Side-chain replacements in a minibinder designed against a THAP4-like heme-binding beta-barrel protein

The target is a THAP4-like heme-binding beta-barrel domain-containing protein from Hyphomicrobiales.

Target sequence: MPAVAATEPGAGNAELARPSFTAEPVFRDLNLLGNWALDCRAPASPQNPHVATTAAGDGRVVETHDVGPEFASNLYHFVAAHRLDKDSVEARVLFRPGLEGEEAQTLVMRVGKDAKGVETRRTIYNRGDDGVRVRNGVALRSGLKTPVLRRCG

Starting binder sequence: EFTKEEKEKIEEKEKKLEDLLEKVKEKFDNEEFIKNLKFIKGFVLNFNIDYDELDDLIEEAAEAIDEEDEEKIDKVSDKFKKLQNKAIKFL

The predicted pose of the binder on its target:
């Protein structure tokens, strides 16, 4: 018997086809708000970004990637999202909204837990202006697996 | 979490970029090239960097530095800036 979140694509999907700020409820359902890093105990750096994912109050989710003091943080606005299954979300995001290099992207993120029960998240798909960049958790240009981020404090 | 092979690739690229940085700082007063190299070194873990393209640019940079050719240095610096622009668009 199908139950469930996987059978609710209509509500989220219809809104993803229009400019709407529907990301927040989906991010809350999957517990994606909060702080994340590869290593929560190490300082922010390009190899260990500290990710802050927060609700903007209007249905957007704003995410900053703090990569240390030598570089400006990266900024993302998630404007729409829908669940693909119990652990995954497809989202539309604006990278650097209103700034030089602004780009609309499609992301799929998967949530989970590590062996110690710490919540994790990982990007498994990303498409931007030049096509698909991450597929099945692998960055196509580098061959590297995308990182597993852990919830911090 | 990266495999041993993935970590070795990343460390290899970081080492090569650090070596270029040291040479540029020693031989040239080119603040823009130093900035562009520091950026790419910091983001070598970035998943939208084409490692073959990066290797080619590193070799081109090493040649330009050894020849002390300011026109080639400016050209390769621009190529690193273009790679930087690709890298900052992801995750």
């Amino acid at each position: 018997m199908p139950a469930v979140a996987a059978t609710e694509p209509g509500a989220g999907n219809a809104e993803l086809a229009r400019p709407s700020f529907t990301a927040e409820p989906v991010f809350r359902d999957l517990n994606l708000l909060g702080n994340w890093a590869l290593d929560c105990r190490a300082p922010a750096s390009p190899q260990n970004p500290h990710v802050a994912t927060t609700a903007a109050g209007d249905g957007r989710v704003v995410e900053t990637h703090d990569v240390g003091p030598e570089f400006a943080s990266n900024l993302y606005h998630f404007v729409a999202a829908h669940r693909l299954d119990k652990d995954s979300v497809e989202a539309r995001v604006l990278f650097r909204p209103g700034l030089e290099g602004e780009e609309a992207q499609t992301l799929v993120m998967r949530v989970g837990k590590d062996a110690k029960g710490v919540e994790t998240r990982r990007t498994i798909y990303n498409r931007g202006d030049d096509g698909v960049r991450v597929r099945n958790g692998v960055a196509l240009r580098s061959g590297l697996k995308t990182p597993v981020l852990r919830r911090c404090g | 979490e990266f495999t041993k092979e993935e970590k070795e690739k990343i460390e290899e690229k970081e080492k090569k970029l650090e070596d270029l940085l040291e040479k540029v700082k020693e031989k040239f007063d080119n603040e823009e090239f130093i900035k562009n190299l520091k950026f790419i070194k910091g983001f070598v873990l970035n998943f939208n960097i084409d490692y073959d393209e990066l290797d080619d640019l590193i070799e081109e940079a090493a040649e330009a530095i050894d020849e002390e050719d300011e026109e080639k240095i400016d050209k390769v610096s621009d190529k690193f800036k273009k790679l930087q622009n690709k890298a900052i668009k992801f995750l």

All structures and changes in binding described here are computed predictions, not measurements.

The F43W mutant leaves predicted binding essentially unchanged. Binder Phe43, in helix 2, lies against target Pro46, Val67 and Phe71. Tryptophan keeps Pro46 and Val67 but loses Phe71, so the larger ring seems to be accommodated without adding anything. The starting design remains the running best.

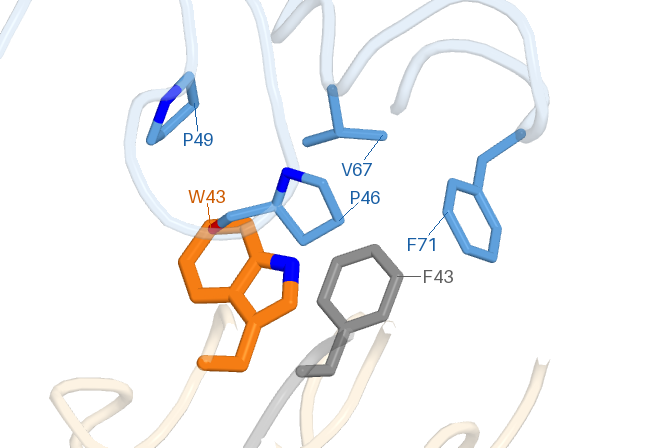
F43W near target Pro46, Val67 and Phe71, with the old side chain in gray, the new one in orange and target residues in blue. These views use one predicted model apiece and draw its polar contacts as dashes; the text goes by what most predictions agree on, which may be fewer bonds.

K38L comes out behind in the prediction. Binder Lys38, in helix 2, only grazes target Phe71, yet with leucine there the complex cannot be modelled reliably. So faint a contact does not explain the result, and the lysine stays.

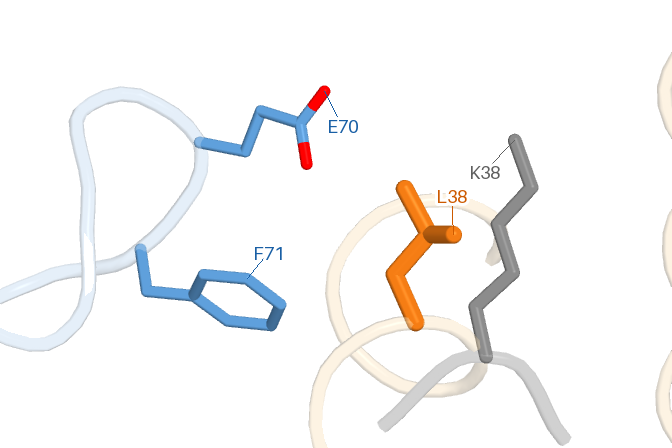
K38L beside target Glu70 and Phe71.

For I10V, predicted binding is about the same. Binder Ile10, in helix 1, rests on target Leu144, which the shorter valine hardly reaches. Loosening this hydrophobic contact appears to cost little, but with no gain the isoleucine is kept.

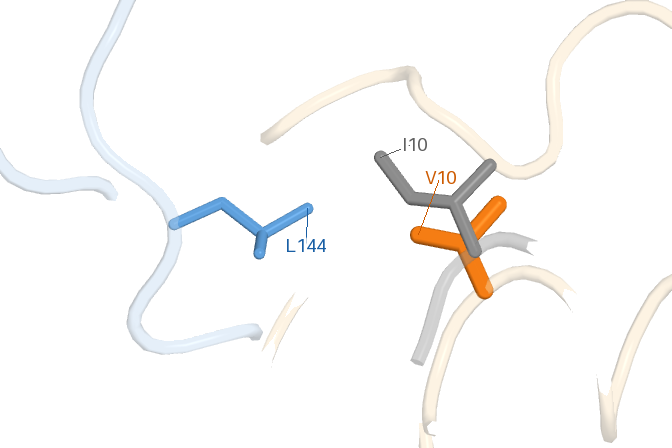
I10V beside target Leu144.

The double mutant K86E/L91M is favored by the calculation. In helix 4, binder Lys86 sits near the equally positive target Arg141. Glutamate instead lies against that arginine and forms a salt bridge with it, although it also comes near target Asp130. At the binder's C terminus, Leu91 makes a backbone hydrogen bond to target Tyr76, whereas the more flexible methionine settles against target His65. Turning repulsion into attraction is a plausible source of the gain, but neither replacement is tested alone. Both enter the running best.

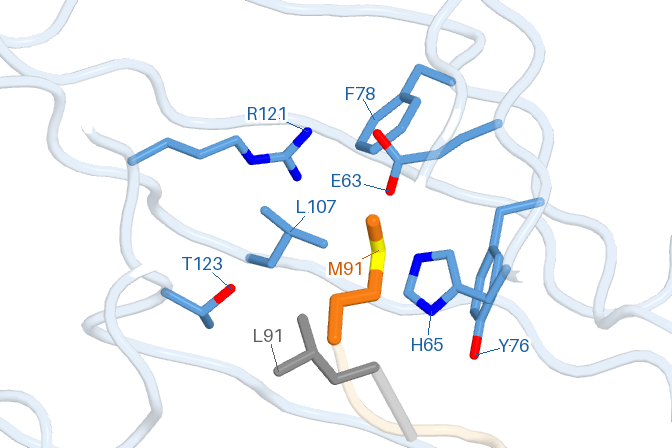
L91M among target His65, Tyr76, Phe78 and Leu107.

With F47G, the predicted effect is strongly positive. Binder Phe47, in the loop after helix 2, contacts target Ala139, Leu144, Thr146 and Pro147. Glycine gives up this packing and retains the backbone hydrogen bond to target Ser142. Elsewhere, binder Glu1 and Glu6 gain hydrogen bonds to target Lys145 and binder Lys38 forms a salt bridge with target Glu70, while binder Phe43 leaves target Val67. Removing the ring, or freeing the backbone, may let the whole binder seat better. This mutant becomes the running best.

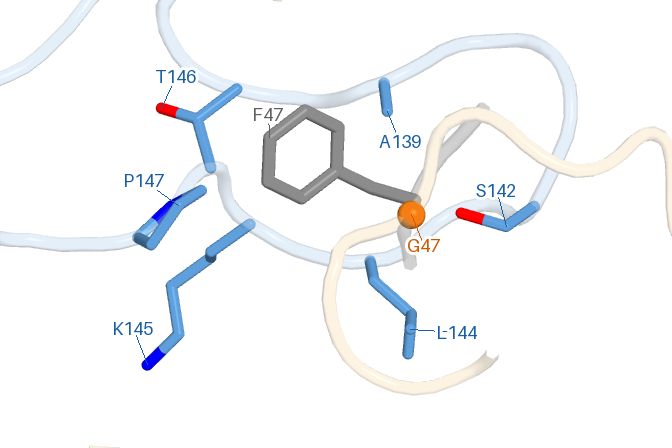
F47G beside target Ala139, Ser142, Leu144, Thr146 and Pro147.

E1Q/K38Q falls far behind in the prediction. The binder's N-terminal Glu1 hydrogen bonds through its backbone to target Lys145, but glutamine there makes no lasting contact. In helix 2, Gln38 cannot reproduce the salt bridge to target Glu70 and only brushes Phe71. Binder Glu6 also loses target Lys145, and binder Lys35 loses target Glu70 and Phe71. The two effects cannot be separated, though this and K38L together suggest that position 38 benefits from a positive charge. Neither replacement is kept.

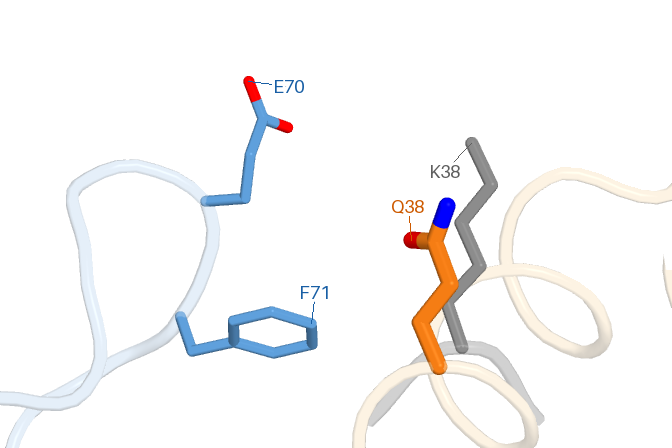
K38Q beside target Glu70 and Phe71.

Predicted binding is greatly reduced for F39N/D50Q, which is discarded. Binder Phe39, in helix 2, covers target Pro46, Val67 and Phe71, and Asp50, in the following loop, lies against target Arg141. The mutant yields no trustworthy model, so its contacts are unknown. A small polar asparagine would suit the hydrophobic patch poorly, and glutamine removes a negative charge beside an arginine; either could matter.

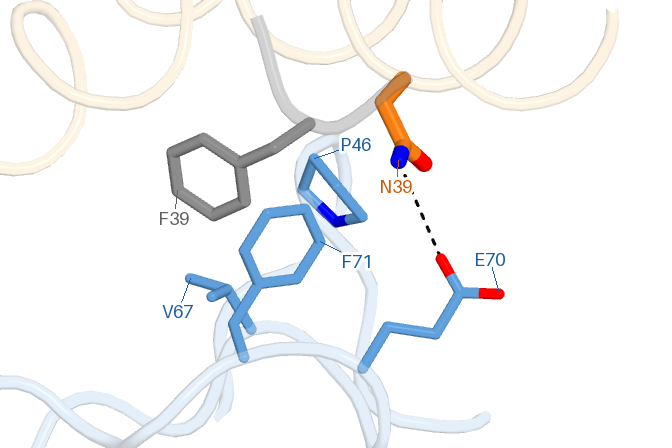
F39N near target Pro46, Val67 and Phe71.

The calculation strongly disfavors V44I/I49A. Binder position 44, in helix 2, is only marginally in contact with target Leu144 both before and after, and the same holds for loop position 49 with target Arg141 and Ser142. The changes appear elsewhere: binder Glu1, Phe39 and Ile88 lose target Lys145, Val67 and Asn74, respectively, while binder Tyr51 gains target Leu144. The direct contacts do not account for the drop, which might reflect disturbed packing within the binder. The running best is unaltered.

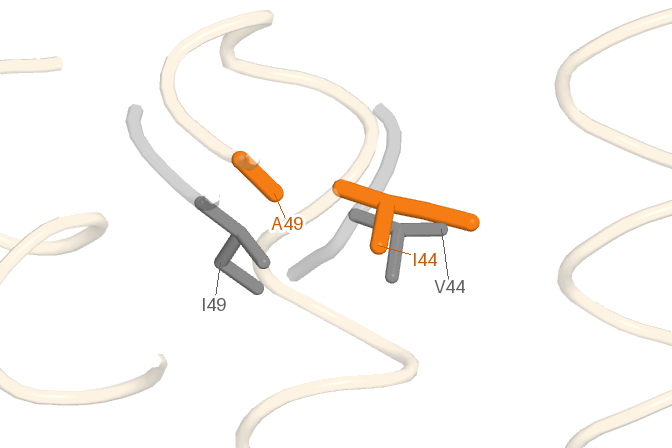
I49A and V44I, with no target residue close enough to be drawn.

E14Q/Y51F comes out ahead in the prediction. Binder Glu14, in helix 1, has no persistent target contact, and glutamine just reaches target Gln47. In helix 3, binder Tyr51 lies on target Ser142 and shares a backbone hydrogen bond with Arg141. Phenylalanine loses that bond but rests on both Ser142 and Leu144. Binder Gly42 also loses its hydrogen bond to target Gln47, and binder Asp50 moves off target Arg141. A ring without the hydroxyl may suit the leucine better, although the gain belongs to the pair. Both replacements join the running best.

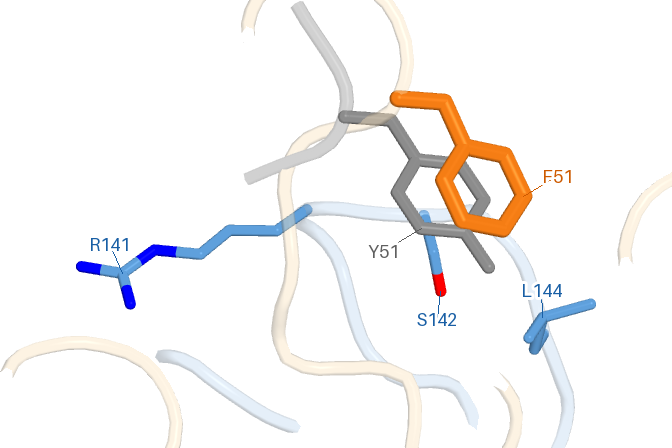
Y51F beside target Arg141, Ser142 and Leu144.

The predicted effect of F2N/F43R is negative. Binder Phe2, in the N-terminal loop, skims target Leu144 and Lys145, and asparagine skims only the lysine. In helix 2, Arg43 keeps the packing on target Pro46 and adds a hydrogen bond to its backbone. However, binder Glu1 and Glu6 both release target Lys145, and binder Ile88 leaves target Asn74. The new bond apparently does not offset these losses, and the mutant is set aside.

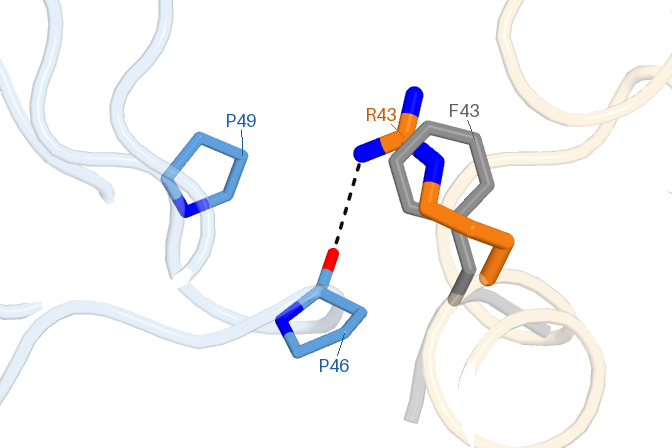
F43R near target Pro46 and Pro49.

In F2N/N48F, predicted binding is reduced. Here binder Asn2 hydrogen bonds to the backbone of target Lys145, while binder Glu6 no longer does. Binder Asn48, in the loop after helix 2, contacts and hydrogen bonds to target Arg141. Phenylalanine turns instead to target Ala139, Thr146 and Pro147, much of the surface once covered by binder Phe47. Binder Asn46 gains target Pro46 and Pro147, and binder Phe90 trades target Thr123 and Asn126 for Arg133. Refilling that surface with a ring may be unhelpful, but F2N could equally be responsible. Neither is retained.

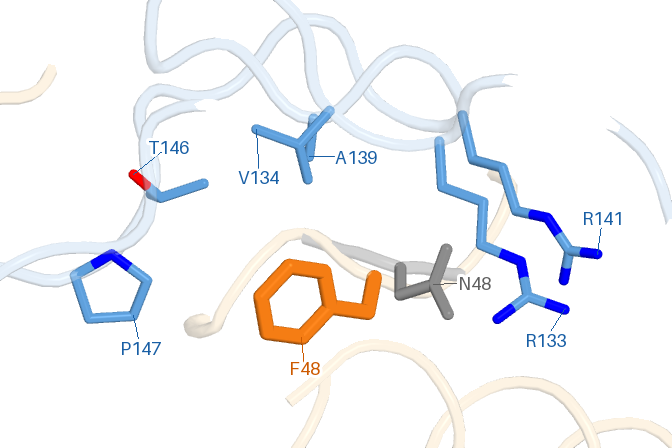
N48F among target Ala139, Arg141, Thr146 and Pro147.

N46L makes no appreciable difference to predicted binding. Binder Asn46, at the end of helix 2, scarcely meets target Pro147, whereas leucine nestles against target Gln47, Pro49 and Pro147. Binder Phe90 meanwhile loses target Thr123, which may cancel the added packing. The running best keeps its asparagine.

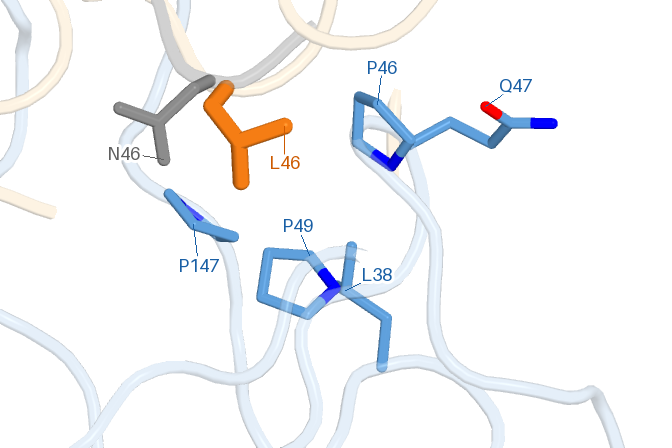
N46L near target Gln47, Pro49 and Pro147.

The F39G/E86D mutant is heavily disfavored by the calculation and is dropped. Without its ring, binder position 39 in helix 2 loses target Val67 and is left with faint contacts to Pro46 and Phe71, although binder Phe43 moves onto that valine. In helix 4, aspartate seems too short to keep the salt bridge to target Arg141. Binder Ile88 and Phe90 also lose target Phe95 and Thr123, respectively. Both replacements remove a clear interaction, so the loss cannot be assigned to one.

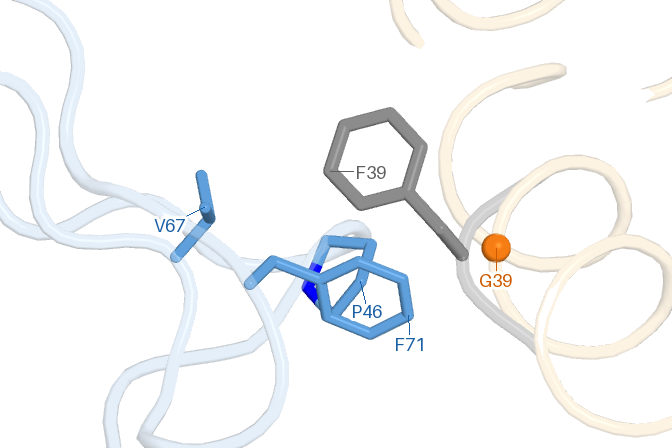
F39G near target Pro46, Val67 and Phe71.

For F2N/L20N, the predicted effect is sharply negative. Binder Phe2 has only light contacts with target Leu144 and Lys145, and Leu20, in helix 1, has no stable contact with the target. No dependable arrangement is found for the mutant, and the interface offers little explanation. Asparagine is a poor helix former and might unsettle the binder's fold when it replaces a leucine. The running best stands.

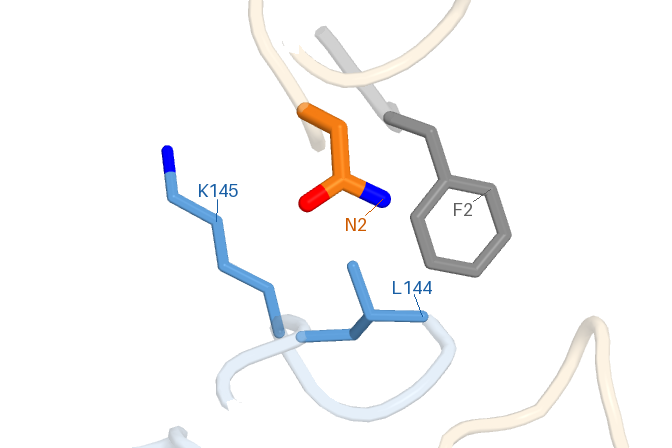
F2N near target Leu144 and Lys145.

E86D/K89N, with both replacements in helix 4, comes out behind in the prediction. Binder Asp86 again fails to bridge to target Arg141. Binder Lys89 lies on target Phe95 and Arg133, despite sharing the arginine's charge, and its backbone bonds to target Gln105. Asparagine keeps Phe95 and the backbone bond, removes the repulsion and adds hydrogen bonds to Gln105 and Arg133. Binder Gly42 and Asn46 gain bonds around target Pro46 and Gln47, but the bonds from binder Glu1, Glu6 and Gly47 to target Lys145 and Ser142 disappear. The lost salt bridge and loop bonds may outweigh the gains, and the mutant is not adopted.

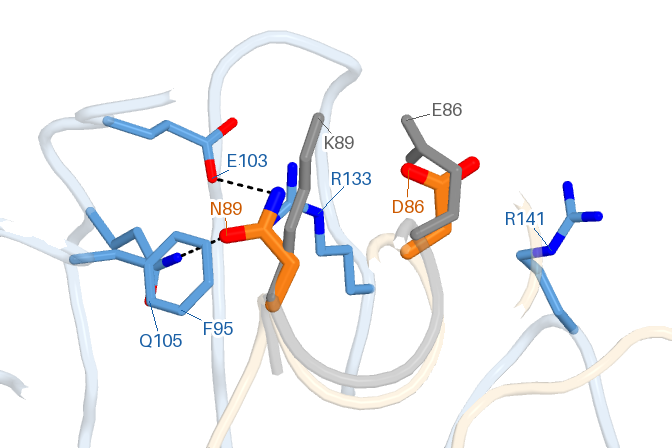
K89N and E86D near target Phe95, Gln105, Arg133 and Arg141.

Predicted binding drops steeply with E1D/I10R. Aspartate at the binder's N terminus loses the backbone bond to target Lys145, as does the unchanged binder Glu6. In helix 1, Arg10 only grazes target Leu144 and Lys145, where isoleucine rested on the leucine. Since valine also loosens this contact at little cost, the positive charge near the lysine or the change at position 1 seems a likelier cause. Both replacements are rejected.

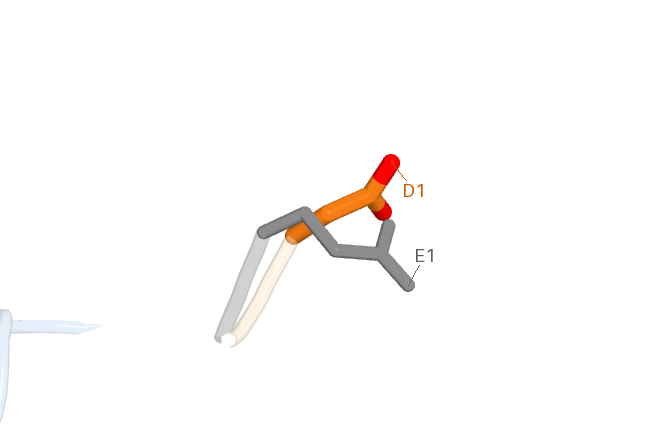
E1D, with no target residue close enough to be drawn.

G47L/M91L comes out well behind in the prediction. Leucine at binder loop position 47 loses the backbone hydrogen bond to target Ser142. At the C terminus, binder Met91 touches target Pro49, His65 and Tyr76, and leucine keeps only Pro49. Binder Leu45 also leaves target Gln47, and the salt bridge from binder Glu86 to target Arg141 breaks. The result agrees with bulk being unwelcome at position 47, though the methionine's lost contacts may contribute. Neither replacement is carried forward.

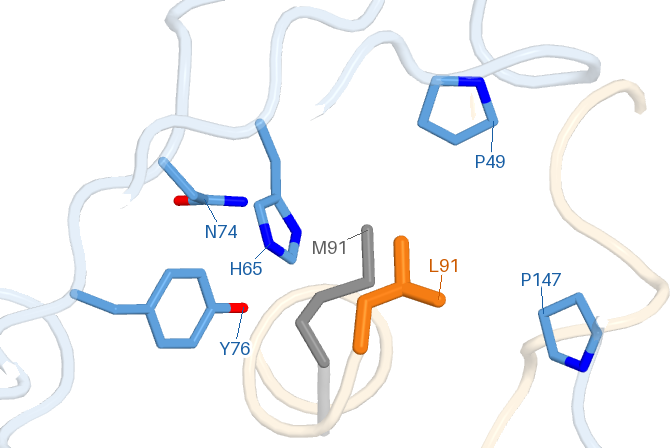
M91L near target Pro49, His65 and Tyr76.

The best design overall carries E14Q/F47G/Y51F/K86E/L91M. Its predicted binding is much improved over the start, and its interface is modelled with confidence.

Final binder sequence: EFTKEEKEKIEEKQKKLEDLLEKVKEKFDNEEFIKNLKFIKGFVLNGNIDFDELDDLIEEAAEAIDEEDEEKIDKVSDKFKKLQNEAIKFM

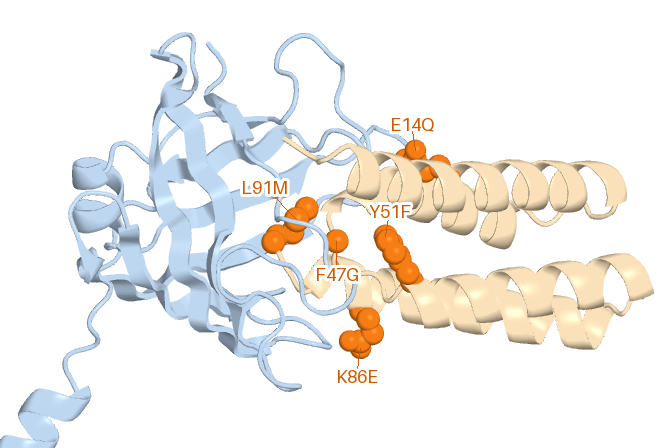
The final complex, with the target in pale blue, the binder in pale orange and side chains that differ from the start as orange spheres.

The predictions favor a binder that fits closely along the target loop from Arg141 to Lys145. The clearest preference, isolated by a single replacement, is for glycine at binder position 47, whose backbone bonds to target Ser142. The other preferences rest largely on paired replacements or modelled contacts. Target Arg141 is best met by binder Asn48 and by glutamate, rather than lysine or aspartate, at position 86. Target Leu144 takes hydrophobic side chains at binder positions 10 and 51, and target Lys145 takes hydrogen bonds from binder Glu1 and Glu6.

In helix 2, the predictions favor an aromatic ring at position 39 for target Pro46, Val67 and Phe71, and lysine at position 38 for target Glu70. At the C terminus, binder Ile88, Lys89, Phe90 and Met91 lie on the target's strands, with the methionine reaching target His65 and Tyr76. Extra bulk at binder positions 43 and 46 brings no predicted gain. The calculations argue against large side chains at position 47, small ones at position 39 and loss of charge at position 38. They also advise caution at binder Phe2, Leu20, Val44 and Ile49, which have little or no contact with the target yet are replaced only in disfavored mutants.